# Fitting a nanobody to a helical surface of a MarR regulator

A helix offers a binder an awkward mixture: greasy side chains to cover, charged ones to pair, and backbone groups largely occupied with their own hydrogen bonds. The site studied here, on a MarR family transcriptional regulator from Actinomycetes, set leucine, tryptophan and alanine among glutamates and arginines. All structures and binding effects described here were predicted by computation, and none was measured in a laboratory.

Target sequence: MRKEAEHARIDDQLCFALYSASLAVSGAYRAMLKQHGLTYPQYLAMLALWERDGCSVAELGSALRLESSTLSPMLKRLEALTLVSRRRSRDDERVTLLTVTPRGWLLEAAVTPVREEIESSTGLDAEAFAALRESLFVLRDRFA

Starting nanobody: EVQLVESGGGLVQAGGSLRLSCVASGILSRTRGNAWYRQPPGNERDWVATIAGDETMYADSVKGRFTVSRDNAKNTLYLQMNSLEPEDTATYYCWDSPRRIWGQGTLVTVSS

Predicted structure:
Amino acid sequence: MRKEAEHARIDDQLCFALYSASLAVSGAYRAMLKQHGLTYPQYLAMLALWERDGCSVAELGSALRLESSTLSPMLKRLEALTLVSRRRSRDDERVTLLTVTPRGWLLEAAVTPVREEIESSTGLDAEAFAALRESLFVLRDRFA
Amino acid sequence: EVQLVESGGGLVQAGGSLRLSCVASGILSRTRGNAWYRQPPGNERDWVATIAGDETMYADSVKGRFTVSRDNAKNTLYLQMNSLEPEDTATYYCWDSPRRIWGQGTLVTVSS
């Protein structure tokens, strides 16, 4: 039996498992976020900002693991949606700070059931869900 | 540690009104969100209304009947519920965005 040949199938590959799972999950979020006018990456940005209102653009980019070329258009869109505003730091005008607007805070509560519905749809109980999430973070950190 | 305590629930006839209060043991943000959710018996928790700054947002099922307000001097969130329907029967919870905490809930029962 050739072990390499059996593990060469796409369904045996960790890279495809991650890719396909990400597509499935983001697809579910996208369908539910449509009524709020958000893309899935924009939702992830808002999650980070709801946790750390007032953070810098650099800090947000680091938290989301995004390059500035991807982050800049995303922030412009969030600002155009009136969910986030940008301002220069009073301590260092080279630093741009991000503030969640009142409309951005209203969105947080309204979309909370989306997360709960997606978690319910996984079929995982709370312990299994947390274990999966932690395993994914461990894997992520090994390639950081 | 900040706690949220809901009150004002009770039994009311359809068409009636109730005002719920949620008192925080600490300062509520003037700009962050505070919200009401409800959990009907045997069902999942539903979002009802949110206030952040001077802006509010409502679930479609309660628009025009419910009003959320916040008195920051008293660290209190309110939900004024008018034209109550039996479908509004639920345990009502308040929520604080900065702390991601819930109150213990107050039961509202609307009889037909």

Residues are numbered sequentially along each chain, without an antibody numbering scheme. Initially, the binder's CDR2 lay over the target's P102, W105 and L106, its CDR3 engaged target E108, and its framework reached target A109, A110 and E116. Each mutant was made from the incumbent, the best design so far, and compared with it. All mutations were in the binder.

## 1. G33→I and E55→Y

G33 in CDR1 only grazed the target's W105, while E55 in CDR2 rested against target P102 and L106. The mutant scored far below the starting design and was dropped.

It could not be placed reliably on the target. Both replacements added bulk, so crowding was plausible, though neither was tested alone.

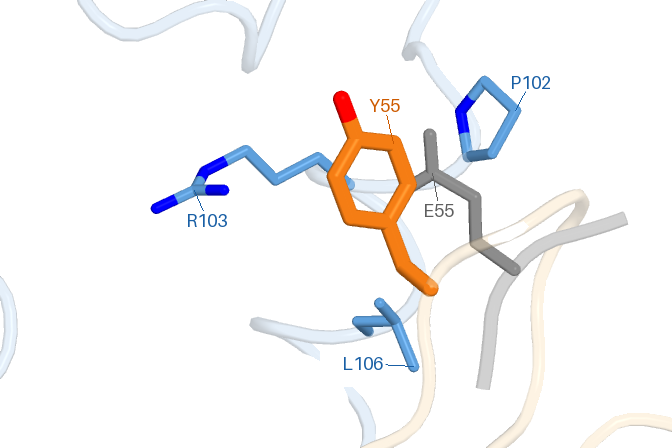
E55→Y near target P102, R103 and L106, with the old side chain gray, the new one orange and target residues blue. In every panel, a dashed line is a polar contact in that particular model; only those that persist from model to model count as bonds in the text.

## 2. T50→S and S97→N

T50 in CDR2 packed against the target's L106 and A109, and S97 in CDR3 hydrogen-bonded to target E108. The pair brought a predicted gain and became the incumbent.

S50 kept L106 but released A109, and N97 preserved the bond to E108. Binder W47 now reached target P113, and binder R100 bonded to the backbone of target W50. Losing a methyl group or lengthening the hydrogen-bond donor may have improved the fit.

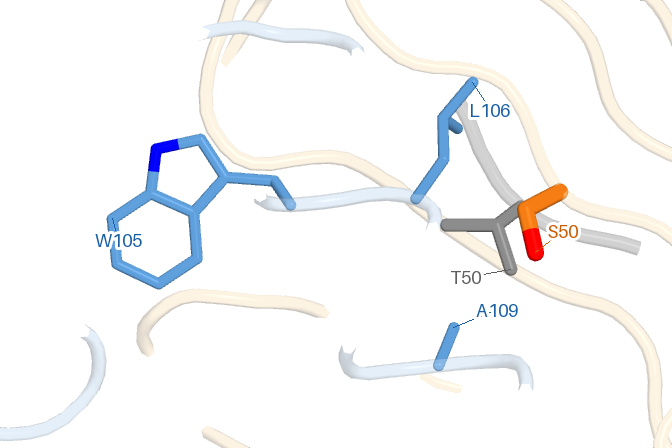
T50→S beside target W105, L106 and A109.

## 3. S50→D and R100→H

S50 lay against the target's L106. R100 in CDR3 formed a salt bridge with target E108 and bonded to the target's W50 backbone. This mutant was expected to be a much weaker binder and was discarded.

No dependable binding geometry emerged. Aspartate beside leucine risks burying a charge, while the shorter, mostly neutral histidine poorly replaces arginine in a salt bridge. Either could have been responsible.

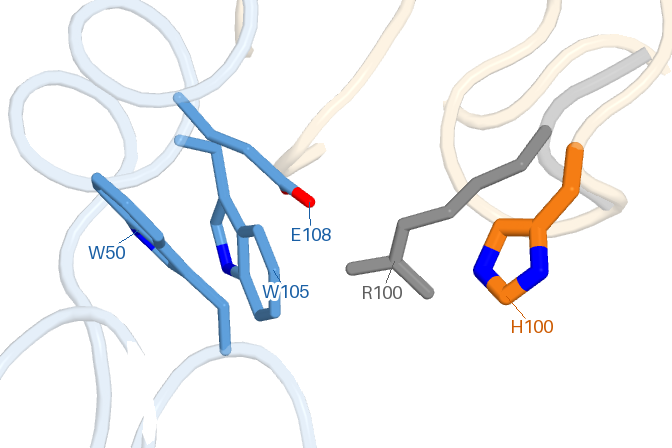
R100→H laid onto the earlier design's pose, with target W50, W105 and E108.

## 4. S50→P and M57→F

The old residues, both in CDR2, shared the target's L106 as a packing partner. The mutant underperformed badly in silico, leaving the incumbent in place.

Its position on the target was uncertain. Proline restricts the backbone and removes serine's hydroxyl, and phenylalanine is less adaptable than methionine, so the loop may have lost its fit around the leucine.

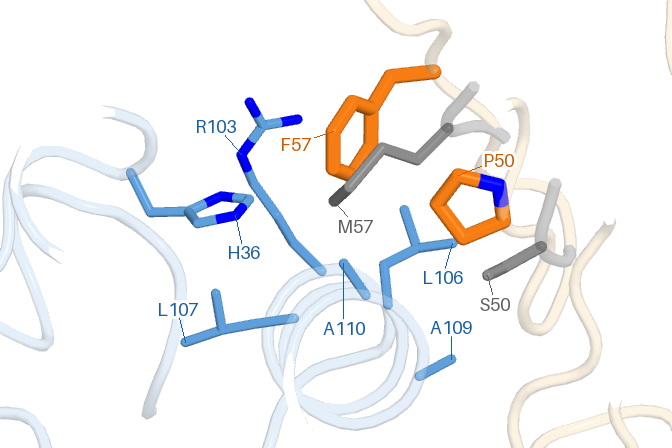
S50→P and M57→F among target H36, R103, L106, L107, A109 and A110.

## 5. I51→W and N97→K

I51 in CDR2 just brushed the target's L106, and N97 hydrogen-bonded to target E108. The result was a large predicted loss, and neither mutation was kept.

The modelled complex was too uncertain to interpret. Lysine can pair with glutamate, but it may have been too long here, or tryptophan may have distorted CDR2.

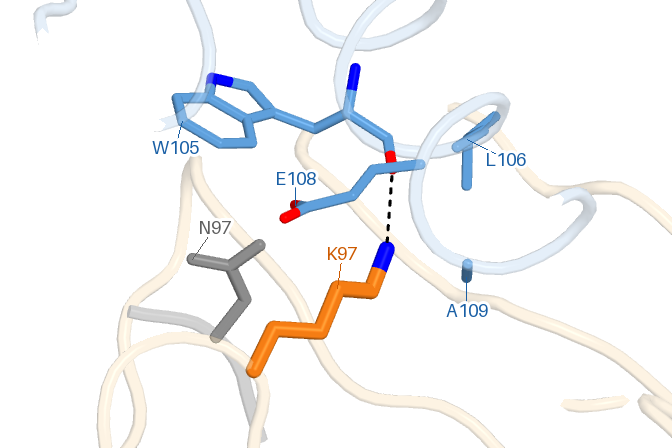
N97→K near target W105, L106, E108 and A109.

## 6. I51→V and E55→S

I51 had only marginal contact with the target's L106, while E55 in this incumbent formed a salt bridge with target R103. The mutant ranked higher and took over as incumbent.

V51 remained peripheral, S55 settled against L106, and the nanobody shifted. In CDR1, T31 gained contact with target W105, R32 paired with target E108, and A35 met target A109. Binder Y37 and W47 stopped packing against A109, and W47 also left P113. The smaller side chains perhaps allowed a seating worth more than the old salt bridge.

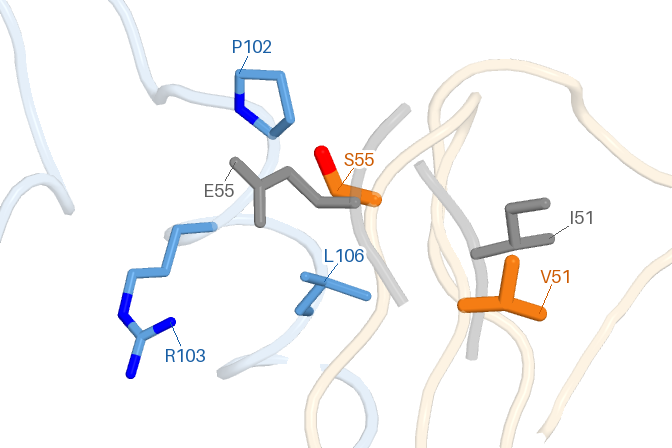
E55→S and I51→V with target P102, R103 and L106.

## 7. N97→I

N97 was still hydrogen-bonded to the target's E108. This single mutation scored far below the incumbent and was rejected.

No trustworthy pose was found. Isoleucine's side chain cannot donate a hydrogen bond, so it probably deprived the carboxylate of a partner, although its branched shape may also have mattered.

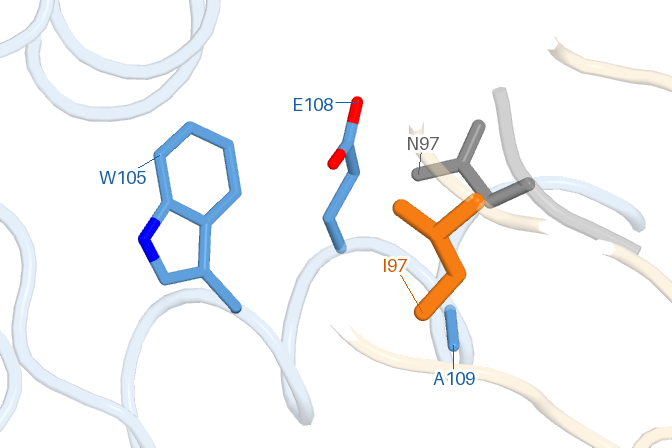
N97→I beside target W105, E108 and A109.

## 8. N34→S and V51→I

N34 in CDR1 skimmed the target's A109, as V51 did target L106. The mutant was expected to be a weaker binder, so the incumbent stood.

Both new residues stayed at the margin, and binder T31 lost contact with target W105. An indirect effect on loop shape was possible, but the contacts gave no clear explanation.

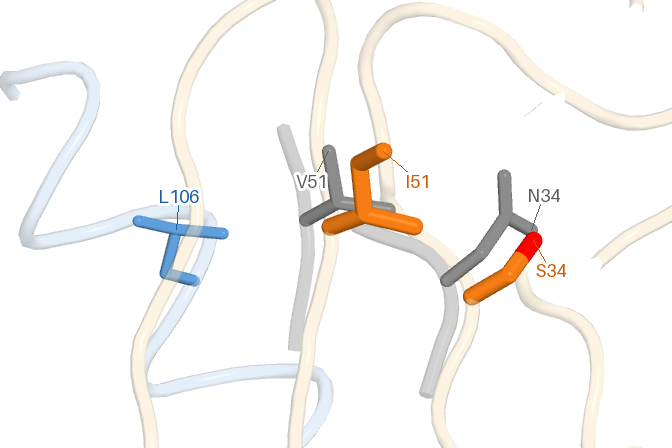
N34→S and V51→I with target L106.

## 9. A35→V and T56→N

A35 packed against the target's A109, whereas T56 in CDR2 hardly reached target L106. The mutant ranked far lower and was set aside.

V35 still met A109, and N56 grazed target R103 and L106. Binder M57 gained packing with R103, and binder N97 with A109. However, binder Y37 and S50 lost hydrogen bonds to the backbones of A109 and L106, respectively, and T31 left target W105. Valine may have been too bulky, but its effect was not separated from that of N56.

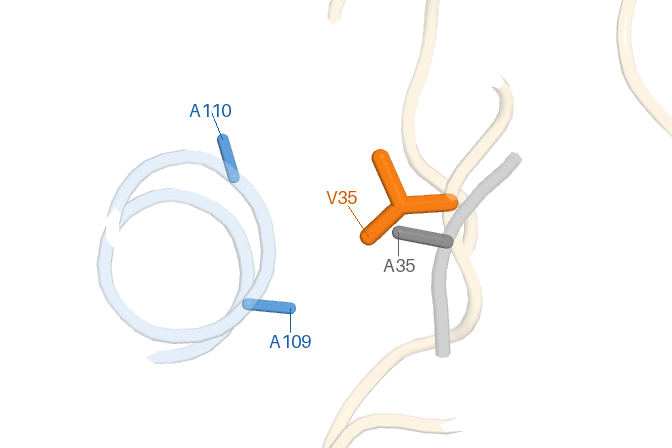
A35→V facing target A109 and A110.

## 10. A35→S and N97→I

A35 sat against the target's A109, and N97 bonded to target E108. Together the mutations produced a large predicted loss and were not retained.

S35 hydrogen-bonded to the A109 backbone, and I97 packed against target E108, A109 and T112. Binder S50 lost its hold on target L106, and binder W95 left A109. Nonpolar contact apparently could not replace the bond to E108, consistent with mutant 7.

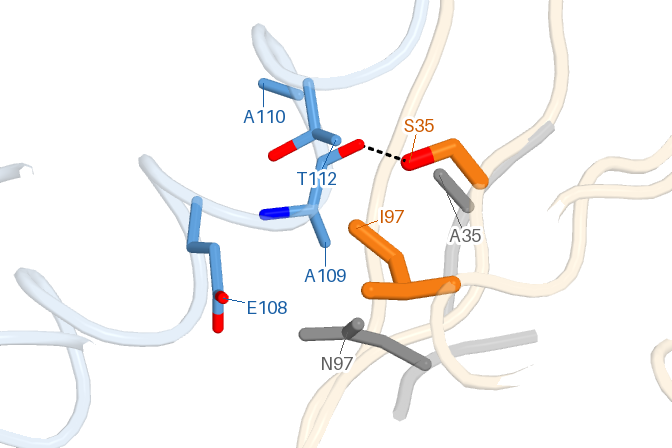
A35→S and N97→I with target E108, A109, A110 and T112.

## 11. V51→I and N97→I

V51 lay at the fringe of the target's L106, and N97 supplied its hydrogen bond to target E108. The mutant fell far below the incumbent in silico and was dropped.

Its docking was unresolved. N97→I was the likelier cause, having been similarly costly alone.

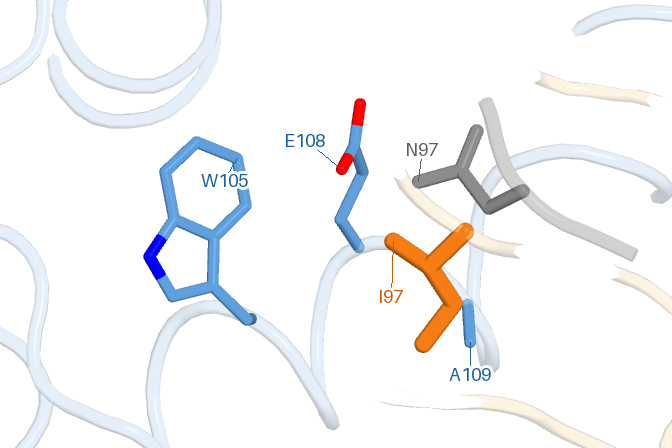
N97→I near target W105, E108 and A109.

## 12. A35→S and V51→I

A35 contacted the target's A109, and V51 lightly touched target L106. The mutant ranked about level with the incumbent and did not replace it.

S35 bonded to the A109 backbone, and I51 stayed marginal. Binder N97 gained packing with target E108 and A109 and a hydrogen bond to target T112. The T31, Y37 and S50 contacts lost in mutant 9 vanished here too, so their loss did not by itself dictate a poor result. Tolerance of this pair pointed further toward N97→I in mutants 10 and 11, and cast suspicion on N34→S in mutant 8.

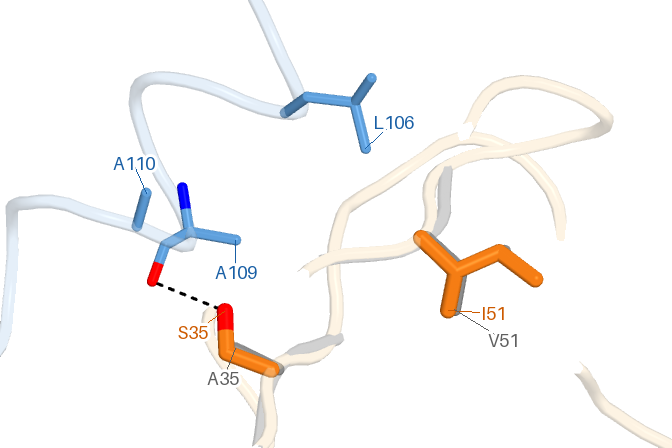
A35→S and V51→I beside target L106, A109 and A110.

## 13. G33→D and A52→S

G33 made glancing contact with the target's W105 and A109, and A52 in CDR2 packed against target L106. The mutant was expected to bind much more weakly and was discarded.

It had no convincing placement. Both mutations put polar groups near nonpolar surfaces. As in mutant 1, replacing G33 accompanied a large loss, hinting that space or backbone flexibility mattered there.

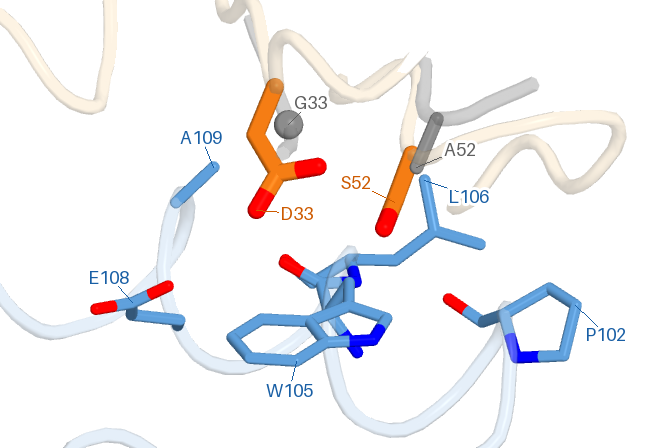
G33→D and A52→S laid onto the earlier design's pose, with target P102, W105, L106, E108 and A109.

## 14. T31→I

T31 rested against the target's W105. The mutation left the predicted binding essentially unchanged, and threonine was kept.

I31 maintained the contact, and binder R100 gained packing with target T112. Both side chains branch near the backbone and apparently served equally well against the ring.

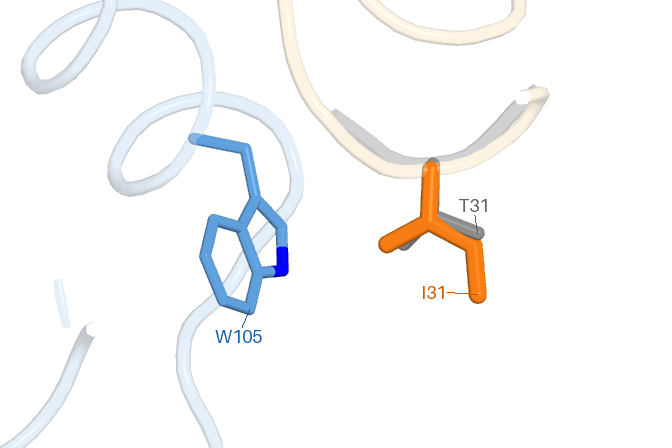
T31→I against target W105.

## 15. G53→A

G53 in CDR2 had no persistent contact with the target. The mutant outperformed the incumbent in silico and replaced it.

A53 made no steady contact either. Binder M57 gained packing with target R103 and L107, while binder A52 left L106. Alanine may have restrained the loop in a useful shape.

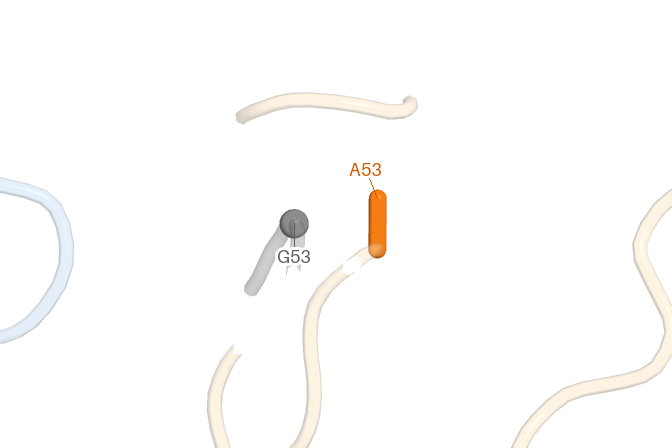
G53→A, with no target residue close enough to be drawn.

## What the predictions favored

The best design carried T50→S, I51→V, G53→A, E55→S and S97→N. It ranked far above the start, with a confidently predicted interface.

Final nanobody: EVQLVESGGGLVQAGGSLRLSCVASGILSRTRGNAWYRQPPGNERDWVASVAADSTMYADSVKGRFTVSRDNAKNTLYLQMNSLEPEDTATYYCWDNPRRIWGQGTLVTVSS

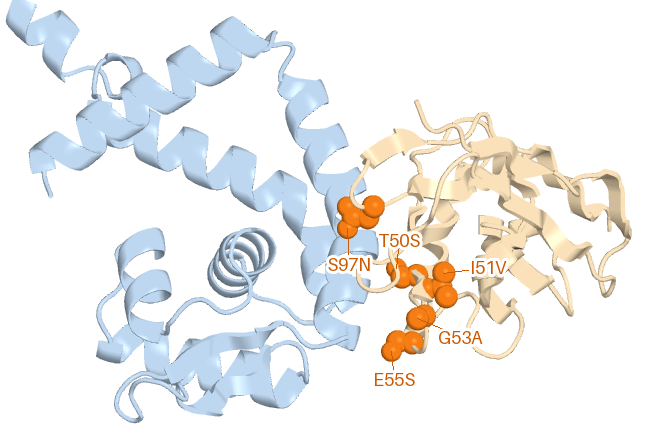
The whole final complex, with the target pale blue, the binder pale orange and side chains that differ from the start as orange spheres.

Around the target's L106, the predictions favored compact CDR2 residues: serines at binder positions 50 and 55, with S50 also bonding to the backbone, supported by V51 and A53. Flexible binder M57 spanned target R103, L106 and L107.

Target E108 was best served by polar partners, a hydrogen bond from binder N97 and a salt bridge from binder R32, which also lay against target W105. Binder R100 ended up paired with target E116, though near the like charge of target R115.

Target A109 suited a small residue at binder position 35, either alanine or, alongside I51, serine. Binder aromatics covered the rest: Y37 bonded to the target's A109 and A110 backbone, W47 met Q35, H36 and A110, and Y37, W95 and W102 gathered around P113. These aromatics were never mutated, so their necessity remained untested.

The clearest thing to avoid was isoleucine at binder position 97. On the weaker evidence of paired mutations, the predictions also discouraged replacing binder G33, N34 or R100, putting charge or proline at 50, valine at 35, or large rings in CDR2.